# Side-chain replacements in a minibinder against a universal stress protein

An asparagine at the start of the last β-strand was the most distinctive residue of this site on the universal stress protein from Vagococcus acidifermentans. It offered a polar side chain beside an open strand edge and a largely hydrophobic patch. Every structure and outcome here came from a model's prediction of the interface, and none was measured in a lab.

Target sequence: MISLKEALTLAKNIHHILVGFDGSEQSKKALKHARSLADFAVSRVTVMQVFEPSTFSPSDTIMLEAIKKFHKEEDMRVRKEIRELTKQLDFPETVTVDILTKRGTPKRDIVAYAKHHQVDLIVVGATGTHGVERVLIGSTTSYILNHAHCNVLIVK

Starting binder, 72 residues: MSLSFEFRGESEEEVRKIAEFALSLYEELLEEIDNDPSLSDEEKERKKEQVQTMIILMIANAAKKNVVITVD

A model of the two together, with the target as the first chain:
Amino acid sequence: MISLKEALTLAKNIHHILVGFDGSEQSKKALKHARSLADFAVSRVTVMQVFEPSTFSPSDTIMLEAIKKFHKEEDMRVRKEIRELTKQLDFPETVTVDILTKRGTPKRDIVAYAKHHQVDLIVVGATGTHGVERVLIGSTTSYILNHAHCNVLIVK
Amino acid sequence: MSLSFEFRGESEEEVRKIAEFALSLYEELLEEIDNDPSLSDEEKERKKEQVQTMIILMIANAAKKNVVITVD
């Protein structure tokens, strides 16, 4: 049997954790789990939120500028929320905490980022902002667990 | 405080046995914590969280990259 220290010193130690975030309670729990994992050999935690595209696409320049301003304000609010949460969690100084927001397709962009940046573990909530149904695994999380190149921790 | 895992592809039998052992160890440690009369409810929760983190790390490091771990 491998001791805890031996398990943590294996050549495939977890160094970079990617947290999929959408502001749901389960995504906040996922961030707390990443914080607990950061007490061990972890050097980087990236907290990533991907906003889905707008459902309308106006051609009017004034409307396009209004949408751009709204997206910038939304990005600023979410980045502030994530910064406050990570500050409250008090990550070790040896851990780099990145906050990444972008527009795109959450399930695909999370998996692609993890692959391109050699993420060792993806941590996500079982569901996002779902209602009160008995859905155990949301569609975004289902896609991630089936397509990720690395280990996945699902937090309920 | 449930914890489970599933491999998404090929896994060496030895690796799967290590993960299964870690899960059985998790269940034993949780029960031991719950039955310890010297611990307050707050102390029990803190120790269970520490044990859960330890077990997640054991499974993830043994599995390398093809495991899905679920915690509740």

That asparagine, target N151, hydrogen-bonded to the binder's backbone around the loop following helix 2. The binder's strand 2 paired with target V152, I154 and K156, while helix 2 lay against target L4, L37 and F40. From another loop, binder R8 hydrogen-bonded to the backbone of target L145, A148 and C150.

Each design was made from the best one so far, the incumbent, and compared with it. Residues belong to the binder unless marked as the target's.

## K64->N + T70->S

The design with K64->N + T70->S ranked lower than the starting binder. Loop position 64 lost its backbone hydrogen bond to target N151. On strand 2, threonine had rested against target I154 and K156, which serine only grazed. The missing methyl group may have mattered, although the loop changed too.

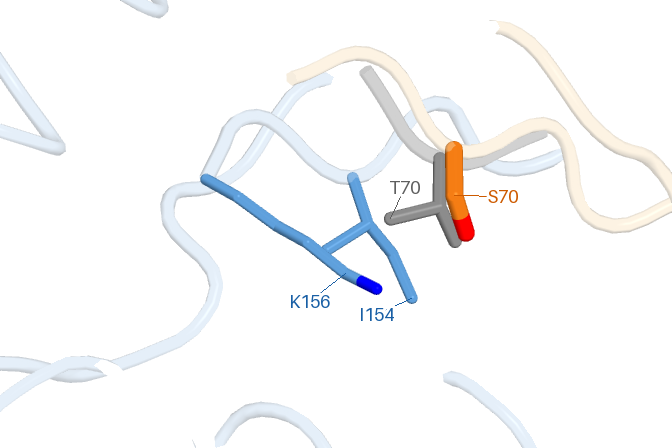
T70->S beside target I154 and K156, with the old side chain gray, the new one orange and target residues blue. The close-ups each come from a single predicted structure, whose polar contacts are dashed; the text follows the consensus of the predictions, so the two can differ.

## I56->M + A63->R

I56->M + A63->R was predicted to impair binding severely. I56, on helix 2, had leaned on target L153, and loop residue A63 had just brushed target N151. The model could not place this design reliably, so crowding by the long arginine was only a guess.

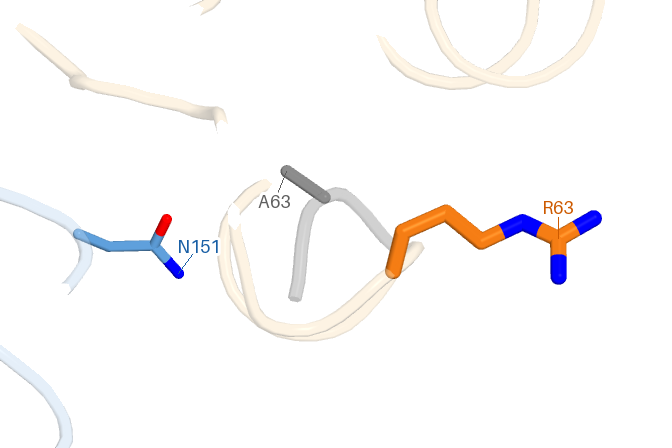
A63->R near target N151, with the variant laid onto the earlier design's pose.

## I56->L + K64->D

With I56->L + K64->D, the ranking stayed about level. Leucine, similar to isoleucine in size and greasiness, kept the contact with target L153. Aspartate lost the backbone hydrogen bond to target N151, suggesting that this bond and the lysine's charge were dispensable. The incumbent stayed.

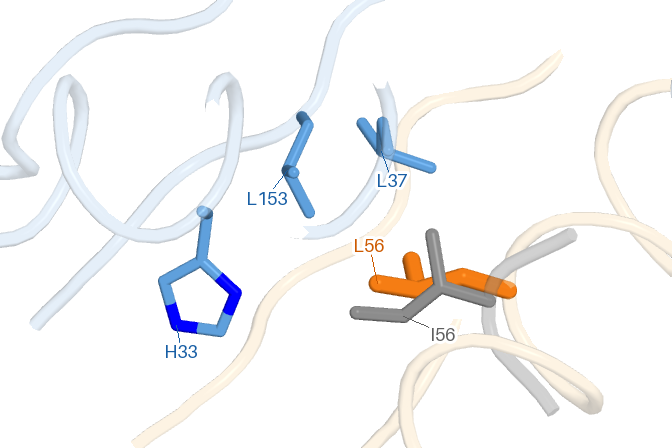
I56->L among target H33, L37 and L153.

## I56->A + K64->R + V68->Y + T70->I

I56->A + K64->R + V68->Y + T70->I ranked far worse, and no dependable complex emerged. Alanine removed most of the side chain that had met target L153. Tyrosine added a large ring on strand 2, where valine had fitted against target L145, V152 and I154. Either could have been costly, but the replacements at 64 and 70 could not be excluded.

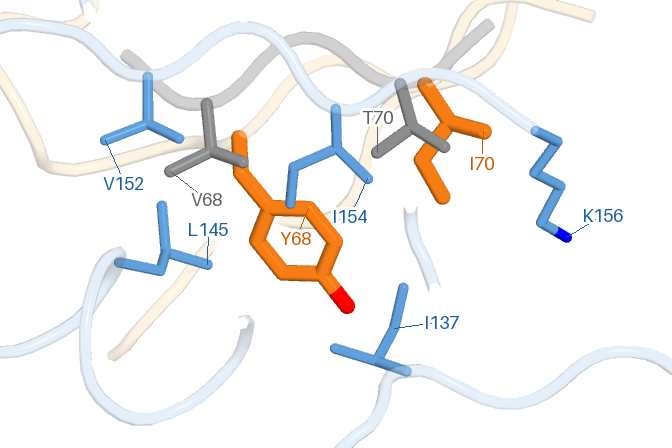
V68->Y + T70->I with target I137, L145, V152, I154 and K156.

## M58->V + T70->V

M58->V + T70->V was predicted to improve binding greatly and became the incumbent. On helix 2, methionine had only skimmed target I2 and A7, whereas valine settled against that alanine. V70 kept threonine's contacts with target I154 and K156. Trading a hydroxyl for a methyl plausibly suited the isoleucine and the lysine's hydrocarbon stem, but neither replacement was tested alone.

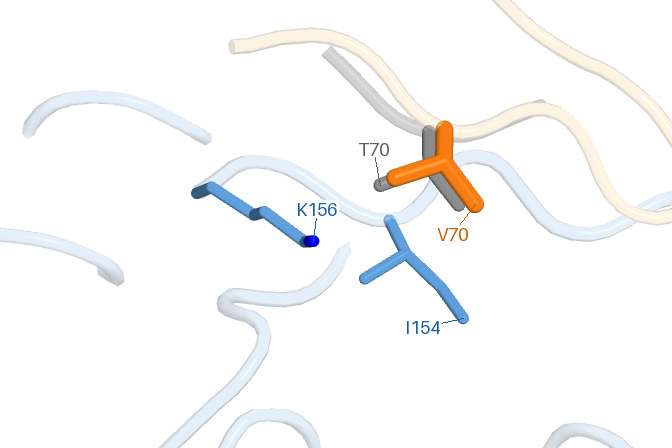
T70->V against target I154 and K156.

## M54->V + I56->V

Shortening two side chains on helix 2, with M54->V + I56->V, was expected to hurt. M54 had reached target L4 and L8; valine kept the former and exchanged the latter for target F40. V56 still met target L153. The smaller residues may have filled the interface less completely, and valine is also a poorer helix former.

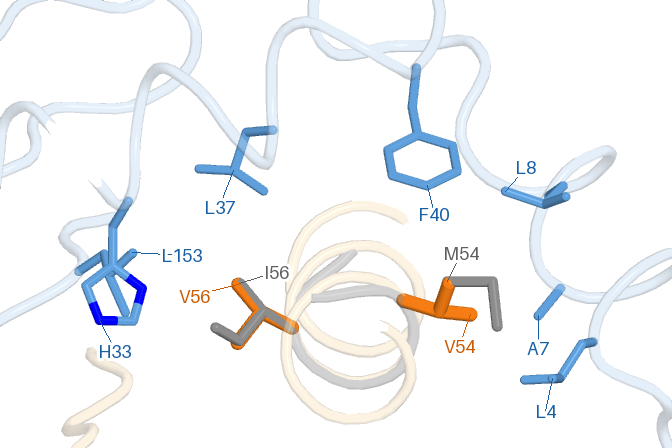
M54->V + I56->V near target L4, L8, L37, F40 and L153.

## R8->I + L57->Y + N61->W + K65->H

R8->I + L57->Y + N61->W + K65->H ranked much lower, with the binder's placement left uncertain. Isoleucine could not supply arginine's hydrogen bonds to the target backbone. Large rings replaced L57, which had nestled against target A11, L37 and F40, and N61, which had hydrogen-bonded to target N13. K65's backbone had also held target N151, so no single cause could be assigned.

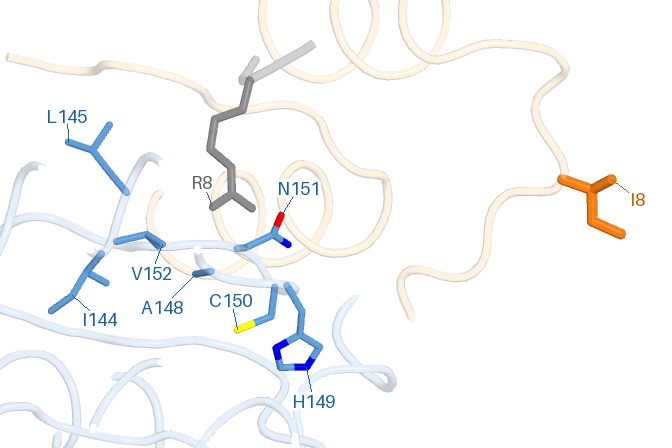
R8->I near target L145, A148 and C150, with the variant laid onto the earlier design's pose.

## R8->Y + A60->L

R8->Y + A60->L was predicted to impair binding. Tyrosine touched target L145 but reproduced none of arginine's hydrogen bonds. On helix 2, L60 reached target I14, L121 and N151, yet lost alanine's backbone hydrogen bond to that asparagine. I56 also left target L153, and K65 lost its backbone pairing with target N151. The added hydrophobic contact apparently did not cover these losses.

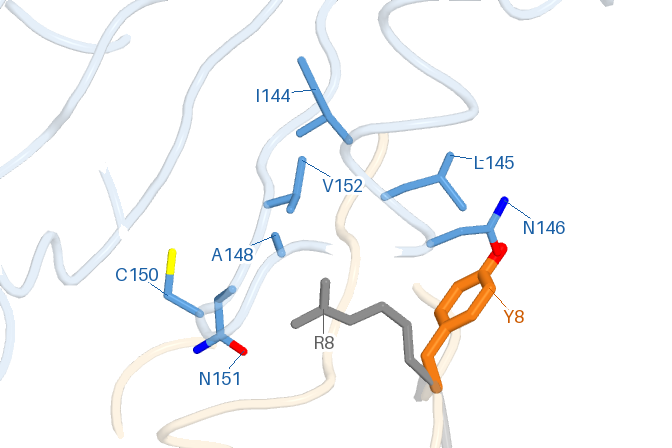
R8->Y beside target L145, A148 and C150.

## R8->L + N61->M

The ranking fell much lower with R8->L + N61->M. Leucine offered only a nonpolar contact with target L145. Methionine lay against target A11, N13 and I14, without N61's hydrogen bonds to target N13. K65's backbone pairing with target N151 and V68's contact with target L145 also disappeared. Both replacements traded polar anchors for grease, probably a poor exchange beside exposed backbone.

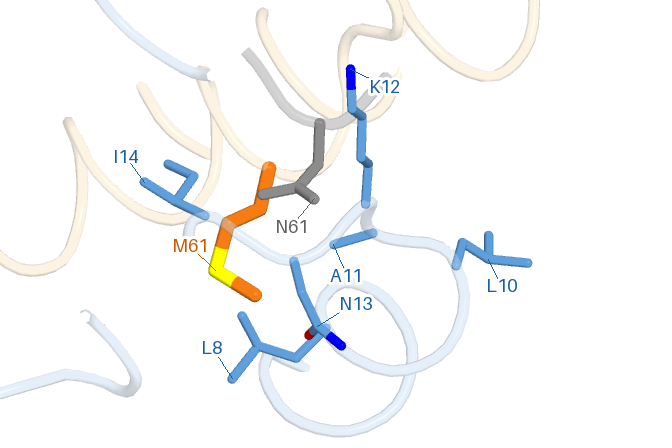
N61->M near target L10, A11, N13 and I14.

## R8->N + V67->H

R8->N + V67->H was expected to hurt badly, and the model found no convincing binding arrangement. Asparagine, though polar, lacked arginine's reach toward target L145, A148 and C150. Histidine put a ring at the start of strand 2, where V67 had touched target N151 and paired with target V152. Either could have unseated the binder.

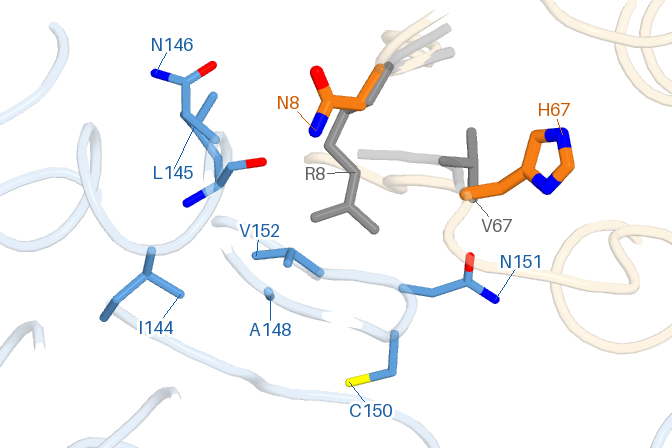
R8->N + V67->H near target L145, A148, C150, N151 and V152, with the variant laid onto the earlier design's pose.

## I56->L + A60->K

The design carrying I56->L + A60->K ranked far worse and could not be positioned with confidence. Leucine at 56 had been tolerated in an earlier background, so suspicion fell on lysine. A60's backbone had hydrogen-bonded to target N151, and a long, charged side chain may not have fitted so close to the target.

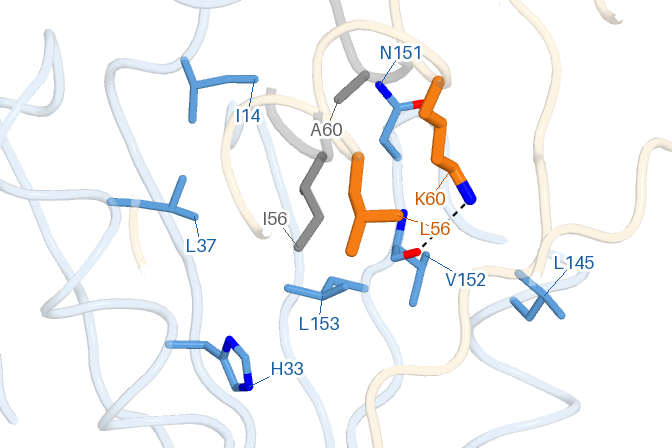
I56->L + A60->K with target I14, L37, N151 and L153.

## N61->S + K65->G

N61->S + K65->G ranked higher and took over as the incumbent. Serine stayed against target A11 and hydrogen-bonded to target N13 through its own backbone. Glycine preserved the loop's backbone bonds to target N151, although K64 lost its bond. L57 and A60 both gained contact with target I14. The smaller residues may have let helix 2 settle closer, with glycine easing the turn into strand 2.

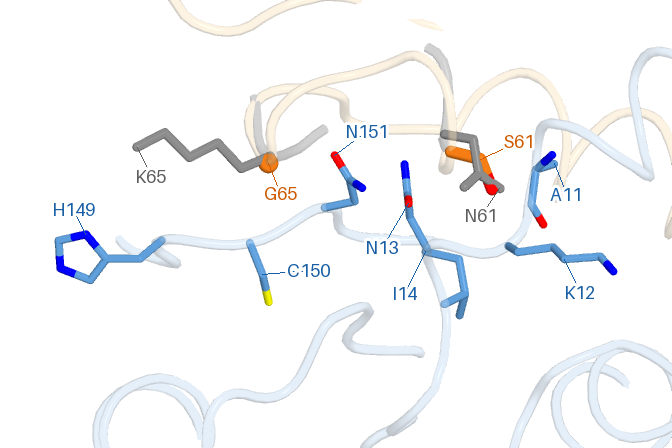
N61->S + K65->G near target A11, N13, I14 and N151.

## F21->M + L57->I

F21->M + L57->I was expected neither to help nor to hurt, and was not kept. On helix 1, methionine lost phenylalanine's contact with target M1. I57 retained target L37 and F40 while exchanging target I14 for A11. This hydrophobic pocket seemed to accept either branched isomer.

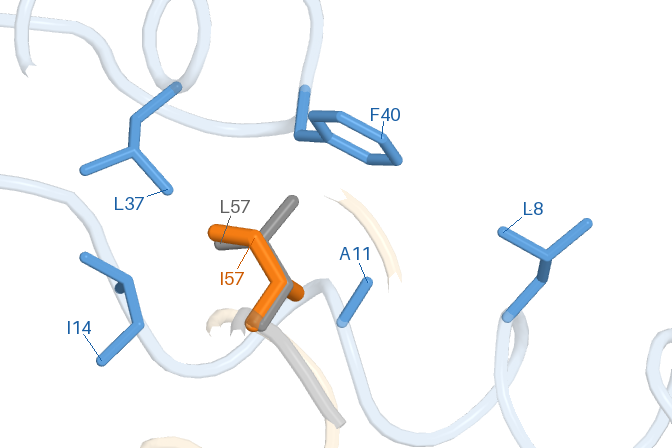
L57->I among target L8, A11, I14, L37 and F40.

## L57->M + N66->S + V67->T + V68->T

A large drop in predicted binding followed L57->M + N66->S + V67->T + V68->T. M57 kept leucine's partners and added target A11, while S66 retained the backbone bond to target N151. T67 gained a hydrogen bond to that asparagine, but G65 lost its backbone pairing there. T68 held target I154 and lost target L145. Making the strand more polar may have been costly, though this was not isolated.

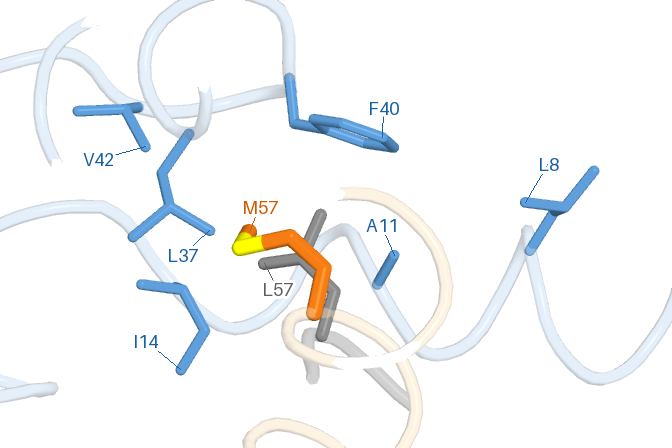
L57->M with target A11, I14, L37 and F40.

## S61->L + V68->M

S61->L + V68->M ranked far lower. Leucine spread over target L10, A11, N13 and I14 but gave up serine's backbone hydrogen bond. M68 kept target L145 and lost target I154. A60 also left target I14, and G65 lost its backbone pairing with target N151. Bulk at 61 may have pushed the end of the helix away, while methionine may have suited the strand less than valine.

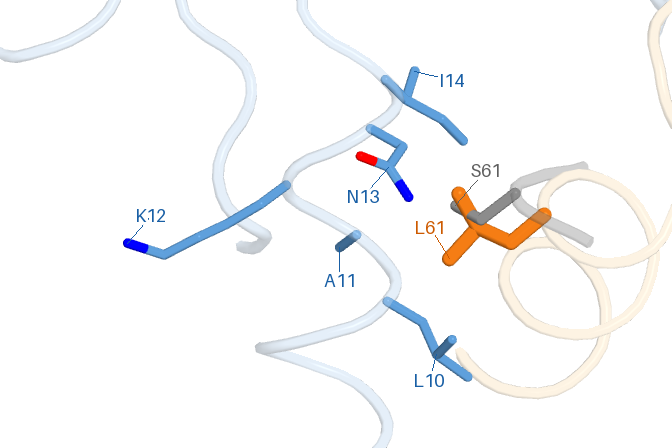
S61->L beside target L10, A11, K12, N13 and I14.

## L29->E + Q50->E + T53->A + I55->A

L29->E + Q50->E + T53->A + I55->A was predicted to improve binding and became the incumbent. Positions 29, 50 and 55 had made no lasting target contact. Now E29, on helix 1, touched target L4 and hydrogen-bonded to its backbone. On helix 2, A55 also met target L4, E50 grazed target F40, and A53 kept threonine's contacts with target S36, L37 and F40.

L25 gained target M1 and I2, and M54 gained target K5, while S61's bond to target N13 and V70's contact with target I154 lapsed. Together, the replacements seemed to make room for the target's N-terminus and give it a polar anchor.

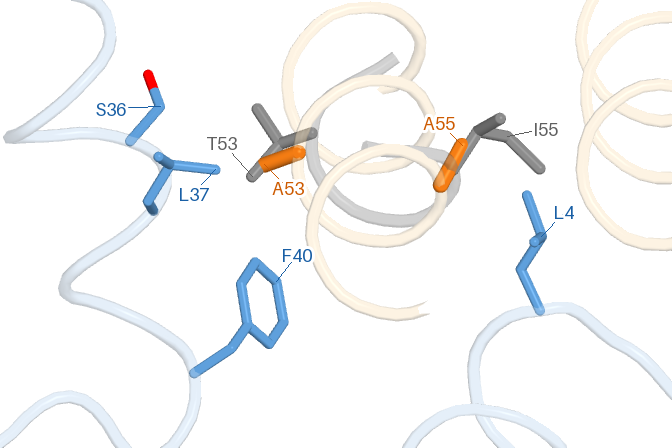
T53->A + I55->A near target L4, S36, L37 and F40.

## Y26->L + A55->I + G65->A + V68->I

Y26->L + A55->I + G65->A + V68->I ranked much worse. On helix 1, position 26 lost its faint contact with target L4. I55 still touched that leucine, but E29's hydrogen bond to it vanished, as did the contacts of L25 with target I2 and M54 with target K5. Restoring isoleucine may have crowded the target's N-terminus. A65 kept glycine's bonds and I68 added target L145, so the contacts explained the large drop only partly.

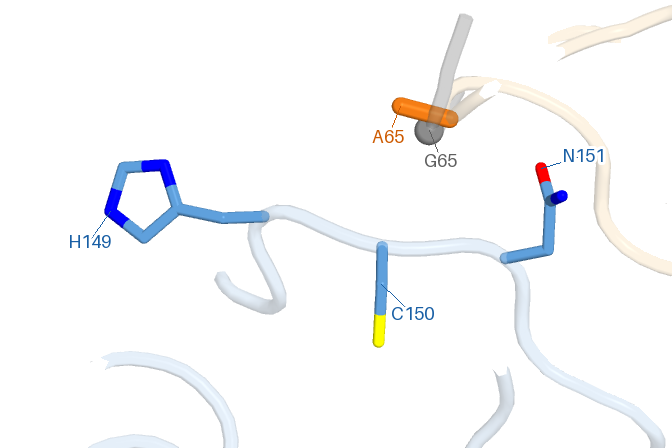
G65->A beside target H149, C150 and N151.

## The final design

The best design carried L29->E + Q50->E + T53->A + I55->A + M58->V + N61->S + K65->G + T70->V. It ranked far better than the start, with a confidently predicted interface.

Final binder: MSLSFEFRGESEEEVRKIAEFALSLYEEELEEIDNDPSLSDEEKERKKEEVQAMAILVIASAAKGNVVIVVD

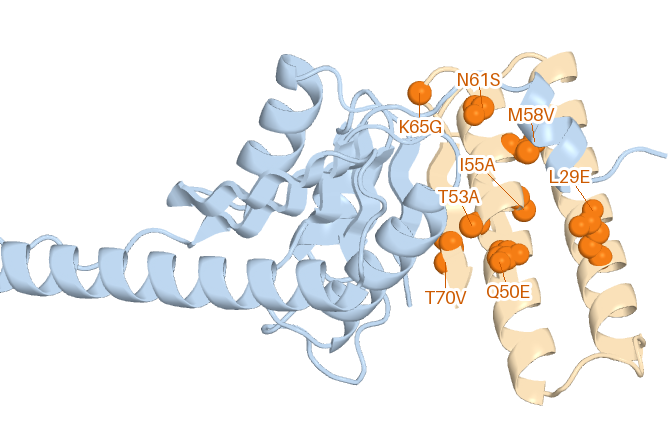
The final complex, with the target pale blue, the binder pale orange and side chains that differ from the start as orange spheres.

## What this target wants from a binder

The predictions favored a binder strand paired with target V152, I154 and K156, entered through a loop whose backbone bonded to target N151. Valines at 67, 68 and 70 suited that strand. They also favored R8, whose long side chain could donate hydrogen bonds to the backbone of target L145, A148 and C150. Every design replacing it ranked lower, though always with other changes.

On helix 2, the preferred residues were aliphatic: M54 against target L4 and L8, isoleucine or leucine at 56 against target L153 and at 57 against target L37 and F40, and V58 against target A7. Small residues accompanied the best rankings at 53, 55, 60, 61 and 65, as did E29 bonding to the backbone of target L4.

The predictions argued against bulk at 60 and 61, hydroxyls or rings along the paired strand, and extra hydrophobic contact bought at the expense of hydrogen bonds to the target's backbone. Because the replacements came in groups, these preferences remained inferences.